# Side-chain swaps in a minibinder against a Slackia DUF5343 protein

The starting design is a 63-residue minibinder that sets three helices against its target, a DUF5343 domain-containing protein from Slackia.

Target sequence: MNSSCNFFLSEKIALAACRAINKNPEVPLEKENLVKLQHGNISKENAQKNINTLKKLGILDETGLPTDLGRNWANEITRKDATAIIVQTSFPSGTIQASSLPSNDFVAWIAKNANTTKSVAEKSVTTFRILMRICEPETPKKESCRHRSPQKKSTFSEMSDQCVMRVPITANEEQIRTIAKTALELNIPVEFF

Starting binder: SRMLRAYIAATLRVLRELPREERERLKAEMRRLLEGGSEAEFRRLMFKSMRAYSRARERRRAQ

Predicted complex (target, then binder):
Amino acid sequence: MNSSCNFFLSEKIALAACRAINKNPEVPLEKENLVKLQHGNISKENAQKNINTLKKLGILDETGLPTDLGRNWANEITRKDATAIIVQTSFPSGTIQASSLPSNDFVAWIAKNANTTKSVAEKSVTTFRILMRICEPETPKKESCRHRSPQKKSTFSEMSDQCVMRVPITANEEQIRTIAKTALELNIPVEFF
Amino acid sequence: SRMLRAYIAATLRVLRELPREERERLKAEMRRLLEGGSEAEFRRLMFKSMRAYSRARERRRAQ
């Protein structure tokens, strides 16, 4: 817990890293790879800072090889779940809840709870927001002007109304295991709120 | 713990997406762990399930 939450990650580099890991999941990711992927638009020094951050987040191991967590983070299907684990292991407890504070208050909260300076906390908040943004892309309507579809889409037509067991985050372990048994046999997901 | 909840939720979501044979095998492991498995065992099952999904997805793309 000595890292003081010192992260430096840009969105373009995070996405490039995801693509690189997906393409070559058994090959180390190094600063030279990022420089090449950005067509030289990033210095080797900044590329190294991003690599170091990916290591601190557990996405890469000490040699730069993608971890199991990193491979799942790079995969857009599993990225949300991997990101939840990254945040829970790399940021102070309660960061997700605190992220709803106004920006200045959230930075102060991180500085206090990670026992670090405001400047470092600002960079870590930026990294946190990038991690959350790329795992939950905006809902850009795919060429909505092209479809001419005036009906309600979410109420009925999707037929994606799969059952989901919503469980309070305060549930104890016995309750969690009991609920999970039911969810497992019914083949439905569980969400903790 | 918070990590146990994350592992369980992620595993259940991924299991639905697996081919039947892999899904049933991993469900059996999950069923056993729910009786008394450790948090570390749930972590391993979650990553095993995610890797199974990733391989299945790559196999479909290679076709």

Helix 1 lies between two target regions: binder M3, Y7 and A10 face target T89, I85 and D81, while binder R5, A9 and L12 cover a hydrophobic surface that includes I169, I176, V190 and F192. Helix 2 follows target R177 to E185, and helix 3 runs along target D68 to T78.

All structures and binding changes are computational predictions, unconfirmed by measurement. Each candidate makes one or more binder swaps in the incumbent, the best design so far.

## R13N

R13N is predicted to be very harmful. Binder R13, on helix 1, only grazes target D81, yet the asparagine variant cannot be placed reliably on the target. So slight a contact does not explain the result, although lost positive charge or asparagine's poor helix propensity may contribute.

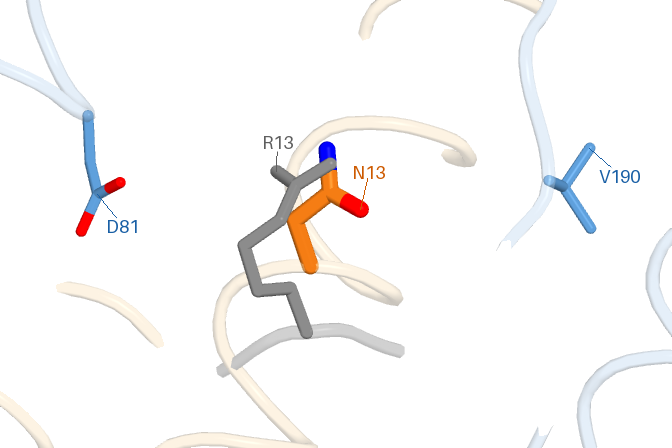
R13N near target D81 and V190, with the old side chain gray, the new one orange and target residues blue. Dashes in these pictures mark polar contacts in a single prediction; some don't hold up in repeat predictions, and the text doesn't count them.

## R5M, M30F and S54A

Together, R5M, M30F and S54A are predicted to strengthen binding. Binder M5 gives up arginine's hydrogen bond to the target I169 backbone but still packs against I169, I176 and F192, and adds A171. On helix 2, F30 reaches target A180 as well as L184. On helix 3, A54 loses serine's hydrogen bond to target N75.

Elsewhere, binder R2 and R16 gain hydrogen bonds to the target backbone at F91 and N187. Better coverage of the hydrophobic surface plausibly outweighs the lost bonds, though no single swap can be credited. This candidate becomes the incumbent.

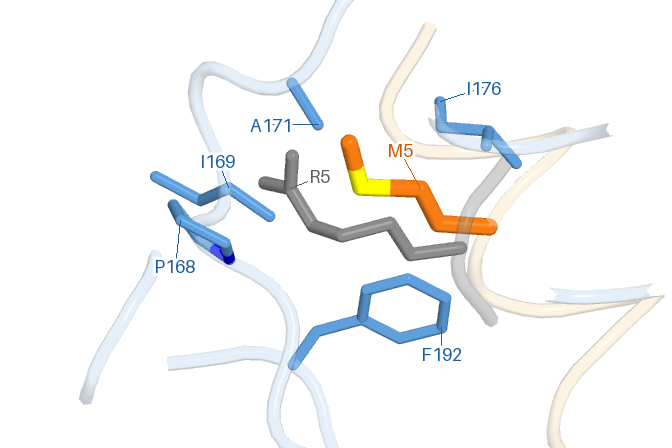
R5M among target I169, A171, I176 and F192.

## M46A

M46A is predicted to be helpful. Binder M46, on helix 3, rests against target I85, whereas alanine makes no lasting contact. Binder A6 and F47 now meet I85 instead, and M50 gains target T78, although F30 loses target A180. Removing the long side chain may let its neighbours settle closer to the target. The swap is carried forward.

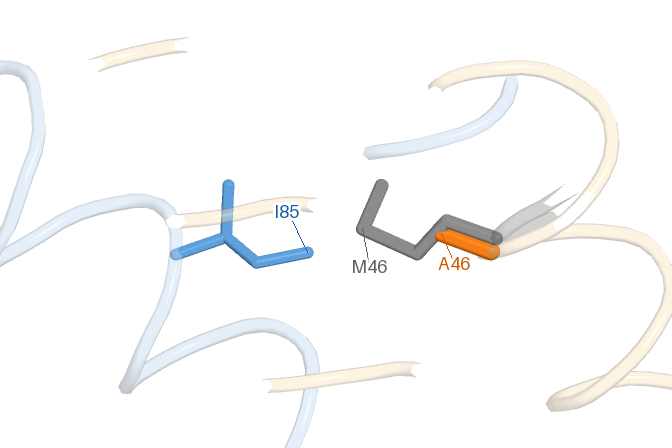
M46A beside target I85.

## M5E, A6N and M50L

The combination of M5E, A6N and M50L is predicted to weaken binding greatly. Each new side chain loses a target partner: I169 for E5, I85 for N6 and T78 for L50. Binder Y7 also leaves I85. Placing a charge and an amide against hydrophobic residues is probably costly, but their effects cannot be separated from that of leucine.

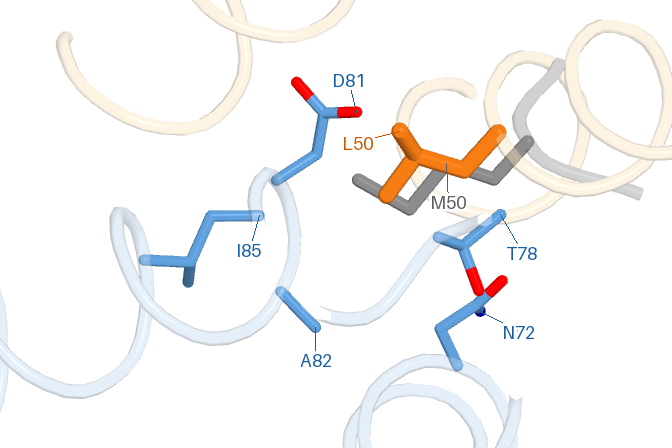
M50L with target N72, T78, D81, A82 and I85.

## M50W

For M50W, the predicted effect is very harmful. Binder M50 sits among target N72, T78 and D81; tryptophan loses T78 while reaching A82 and I85. Meanwhile, binder A6 loses I85, and R2 loses its hydrogen bonds to the target backbone at Q88 and F91. The bulky ring appears to gain its contacts at the expense of helix 1.

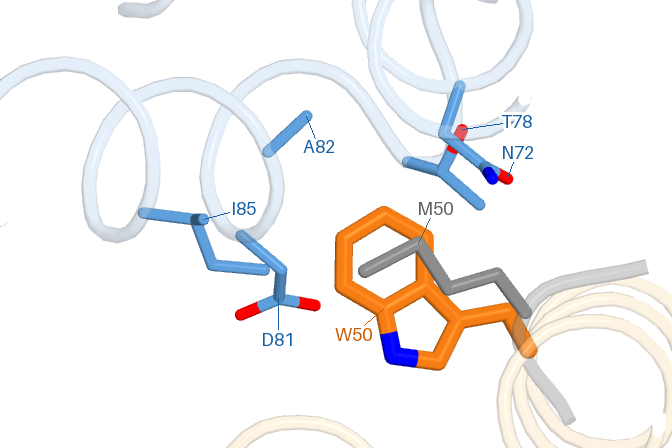
M50W among target N72, T78, D81, A82 and I85.

## M5R, A54M and E58A

A candidate with M5R, A54M and E58A is predicted to bind much more weakly. The restored R5 hydrogen-bonds to the target backbone at I169 and A171, while M54 and A58 lose their predecessors' marginal contacts around target I77. The binder shifts, separating its R2 from target Q88 and F91 and its M3 from target T89. The new hydrogen bonds apparently do not compensate, and which swap drives the shift is unresolved.

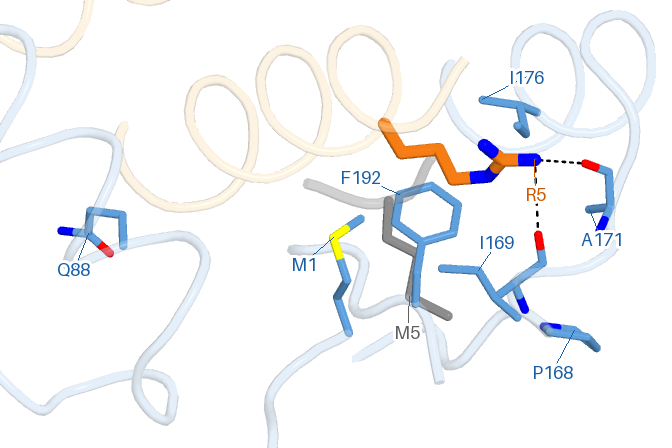
M5R with target I169, A171, I176 and F192.

## R2S

R2S is predicted to be harmless but brings no clear gain. Binder R2 hydrogen-bonds to target S93 and to the backbone of Q88 and F91, whereas the short serine only brushes Q88. These bonds seem dispensable, perhaps because water can replace them near the end of the helix. The incumbent keeps R2.

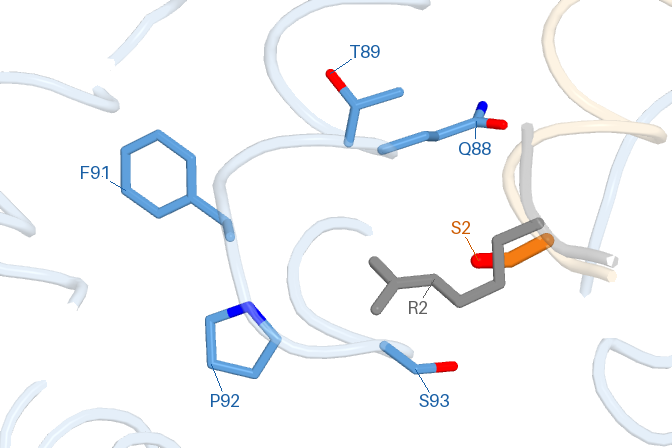
R2S near target Q88, F91 and S93.

## L34M, E35K and M50Y

Combining L34M, E35K and M50Y is predicted to be very harmful. In the incumbent, L34 lies against target R177, A180 and K181, and E35 forms a salt bridge with K181. The variant has no dependable binding arrangement, so its contacts are unknown. Repulsion between binder K35 and target K181 is one possible cause; another is crowding by tyrosine at the site that accepts tryptophan poorly.

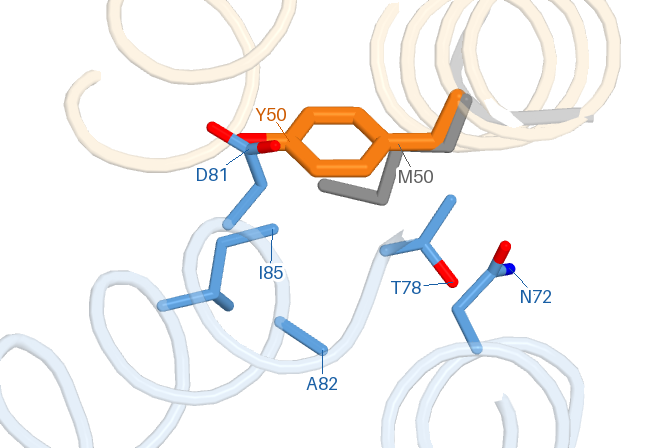
M50Y laid onto the earlier design's pose, with target N72, T78, D81, A82 and I85.

## M50N

M50N is predicted to weaken binding sharply. Asparagine abandons methionine's contacts with target N72, T78 and D81 and touches I77 instead. The binder moves, and its R2 and M3 lose contacts along target Q88 to F91. A short polar side chain probably cannot fill the space that methionine occupies, suggesting that this site demands a particular shape.

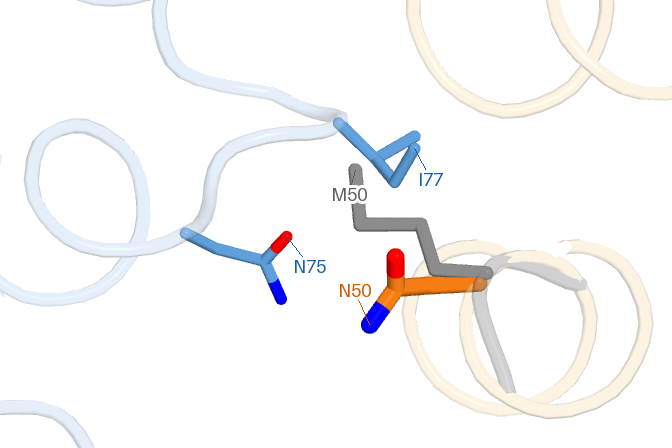
M50N near target N75 and I77, with the old binder laid onto the new pose.

## R2S, R13S and F30I

R2S, R13S and F30I are jointly predicted to be harmful. S2 again loses arginine's hydrogen bonds. The incumbent's R13 forms a salt bridge with target D81, which S13 reduces to a hydrogen bond. I30 retains target L184, but binder L12 and R16 lose target A183 and P189. Because R2S alone is neutral, the cost more likely comes from position 13, position 30 or the combination.

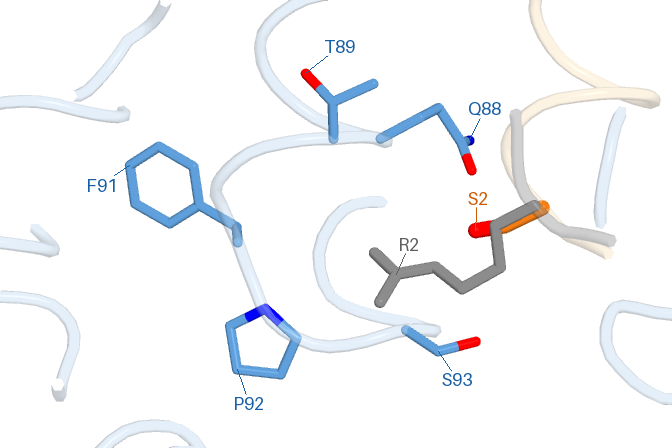
R2S beside target Q88, T89, F91, P92 and S93.

## F47I

F47I is predicted to be very harmful. On helix 3, the phenyl ring of F47 spans target D68, L69 and I85; isoleucine keeps only D68. Binder A54 gains target I77, without offsetting the loss. Isoleucine branches next to the backbone and may fit awkwardly at this helical position.

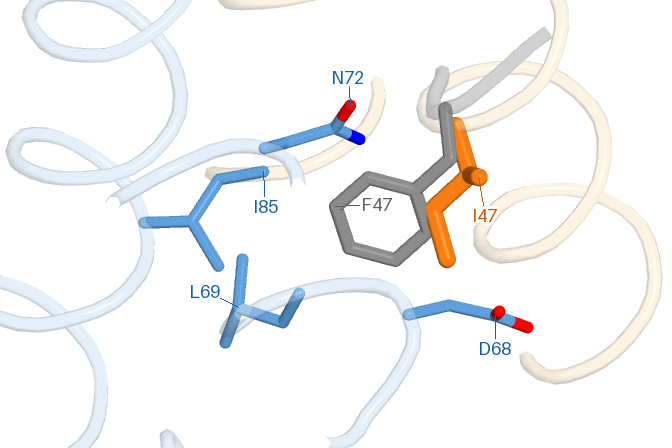
F47I with target D68, L69, N72 and I85.

## Y7Q

The Y7Q swap is predicted to weaken binding. Tyrosine on helix 1 covers target I85, while glutamine finds no stable partner. Binder F47 also trades target L69 and I85 for N72, and R51 loses its salt bridge to target D68. The aromatic ring may both shield I85 and help position helix 3.

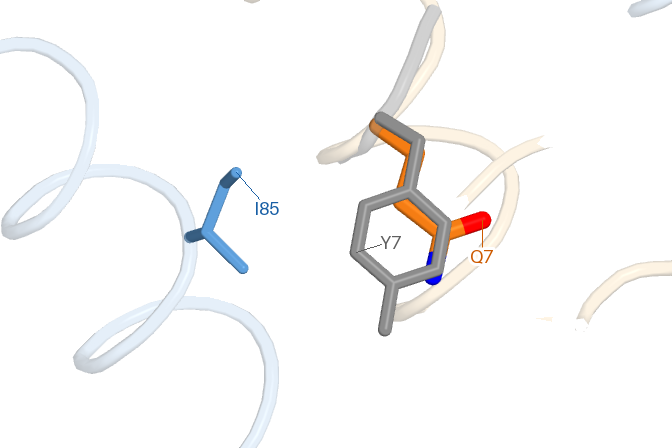
Y7Q beside target I85.

## R13K

With R13K, predicted binding is essentially unchanged. Lysine preserves the salt bridge to target D81. Taken with the poor result for asparagine, this suggests that a long, positively charged side chain matters more than arginine's particular geometry. R13 stays in the incumbent.

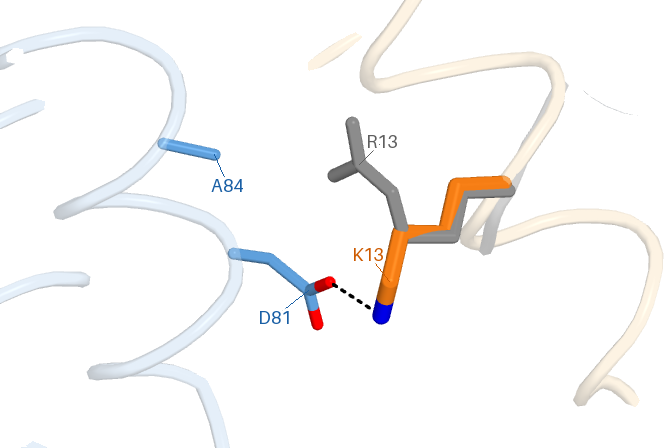
R13K near target D81 and A84.

## L12V, L34D and M50Y

L12V, L34D and M50Y together are predicted to weaken binding severely. Binder L12 ordinarily nestles against target A183, L184 and V190, and L34 against the target helix around A180. No reliable placement emerges for the variant. Valine's shorter reach, aspartate's charge at a packing site and tyrosine's bulk could each contribute.

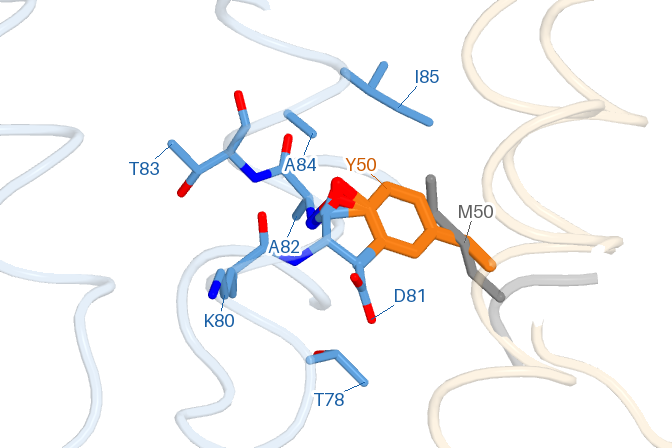
M50Y with target T78, D81, A82 and I85.

## F47S

F47S is predicted to be harmless, and the incumbent stands. Serine keeps target D68 and loses L69 and I85, while binder M50 and A54 gain target A82 and I77. Isoleucine loses the same partners yet fares far worse, so those lost contacts do not explain its penalty. The ring appears optional, and side-chain shape may matter more.

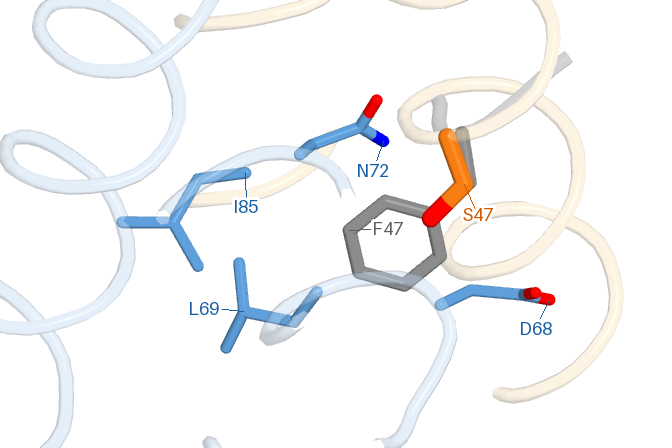
F47S near target D68, L69, N72 and I85.

## F47M

F47M is predicted to strengthen binding. Methionine holds target D68 and L69 while releasing I85. Binder M50 gains target A82, although R51 loses its salt bridge to D68. A flexible, unbranched chain may reach L69, as serine does not, without the awkward fit inferred for isoleucine. This candidate becomes the incumbent.

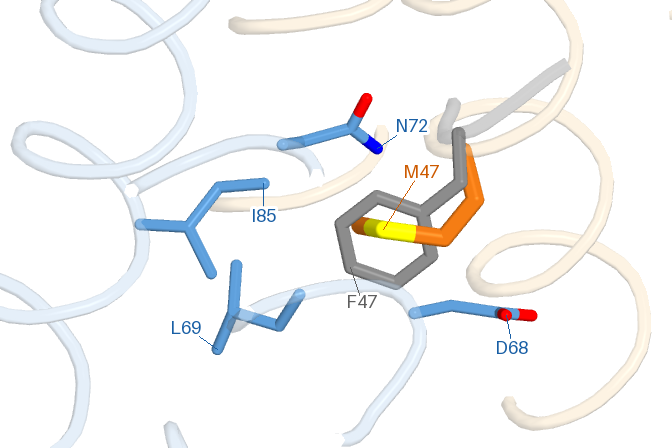
F47M among target D68, L69, N72 and I85.

## E58W

E58W is predicted to be very harmful. Binder E58, late in helix 3, only skims target I77, and tryptophan makes no persistent contact, so the interface offers no clear explanation. Exchanging a helix-friendly charge for a large, possibly exposed ring may disfavor the binder's own structure. The swap is not retained.

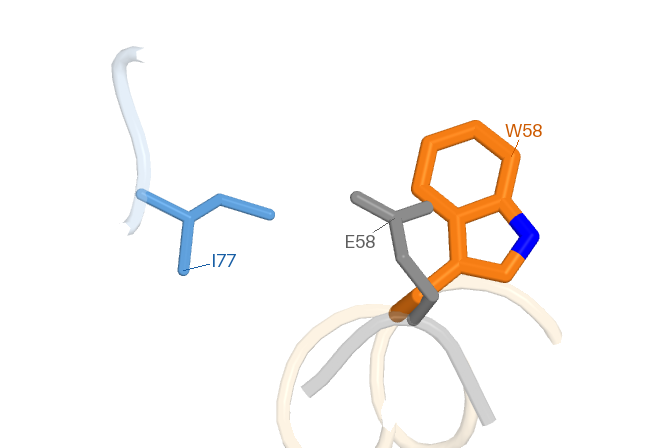
E58W beside target I77.

## The design with R5M, M30F, M46A, F47M and S54A

The best design overall carries R5M, M30F, M46A, F47M and S54A. It is predicted to bind much more strongly than the starting design, and its interface is modelled with confidence.

Final binder: SRMLMAYIAATLRVLRELPREERERLKAEFRRLLEGGSEAEFRRLAMKSMRAYARARERRRAQ

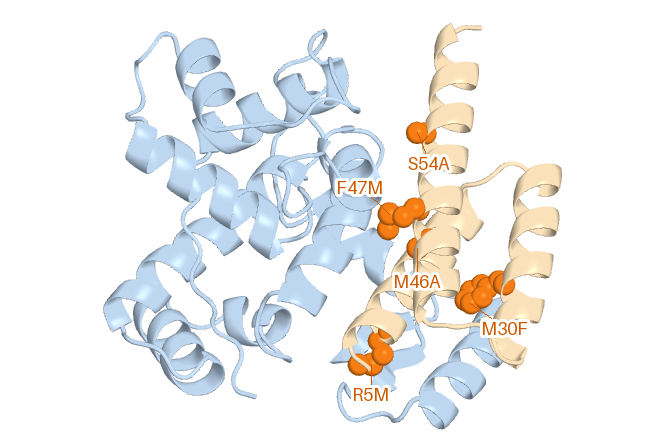
The final complex, with the target pale blue, the binder pale orange and side chains that differ from the start as orange spheres.

## What the target favors

The predictions favor nonpolar coverage of both target regions. On one side, binder M5 covers target I169, I176 and F192, while binder L12, F30 and L34 line the target helix around A180 and L184; these positions are varied only in combinations. On the other, an aromatic Y7 suits target I85, and flexible M47 suits target D68 and L69, with a small alanine beside it at position 46. Binder M50, among target N72, T78, D81, A82 and I85, appears especially selective, as every candidate that replaces it fares far worse.

Among polar contacts, the predictions favor arginine or lysine at binder position 13, opposite target D81, whereas the hydrogen bonds of binder R2 are optional. They disfavor asparagine at 13, glutamine at 7, isoleucine at 47, tryptophan or asparagine at 50, and tryptophan at 58. Less directly, the combined swaps argue against acidic residues at packing positions 5 and 34, and against a positive charge facing target K181.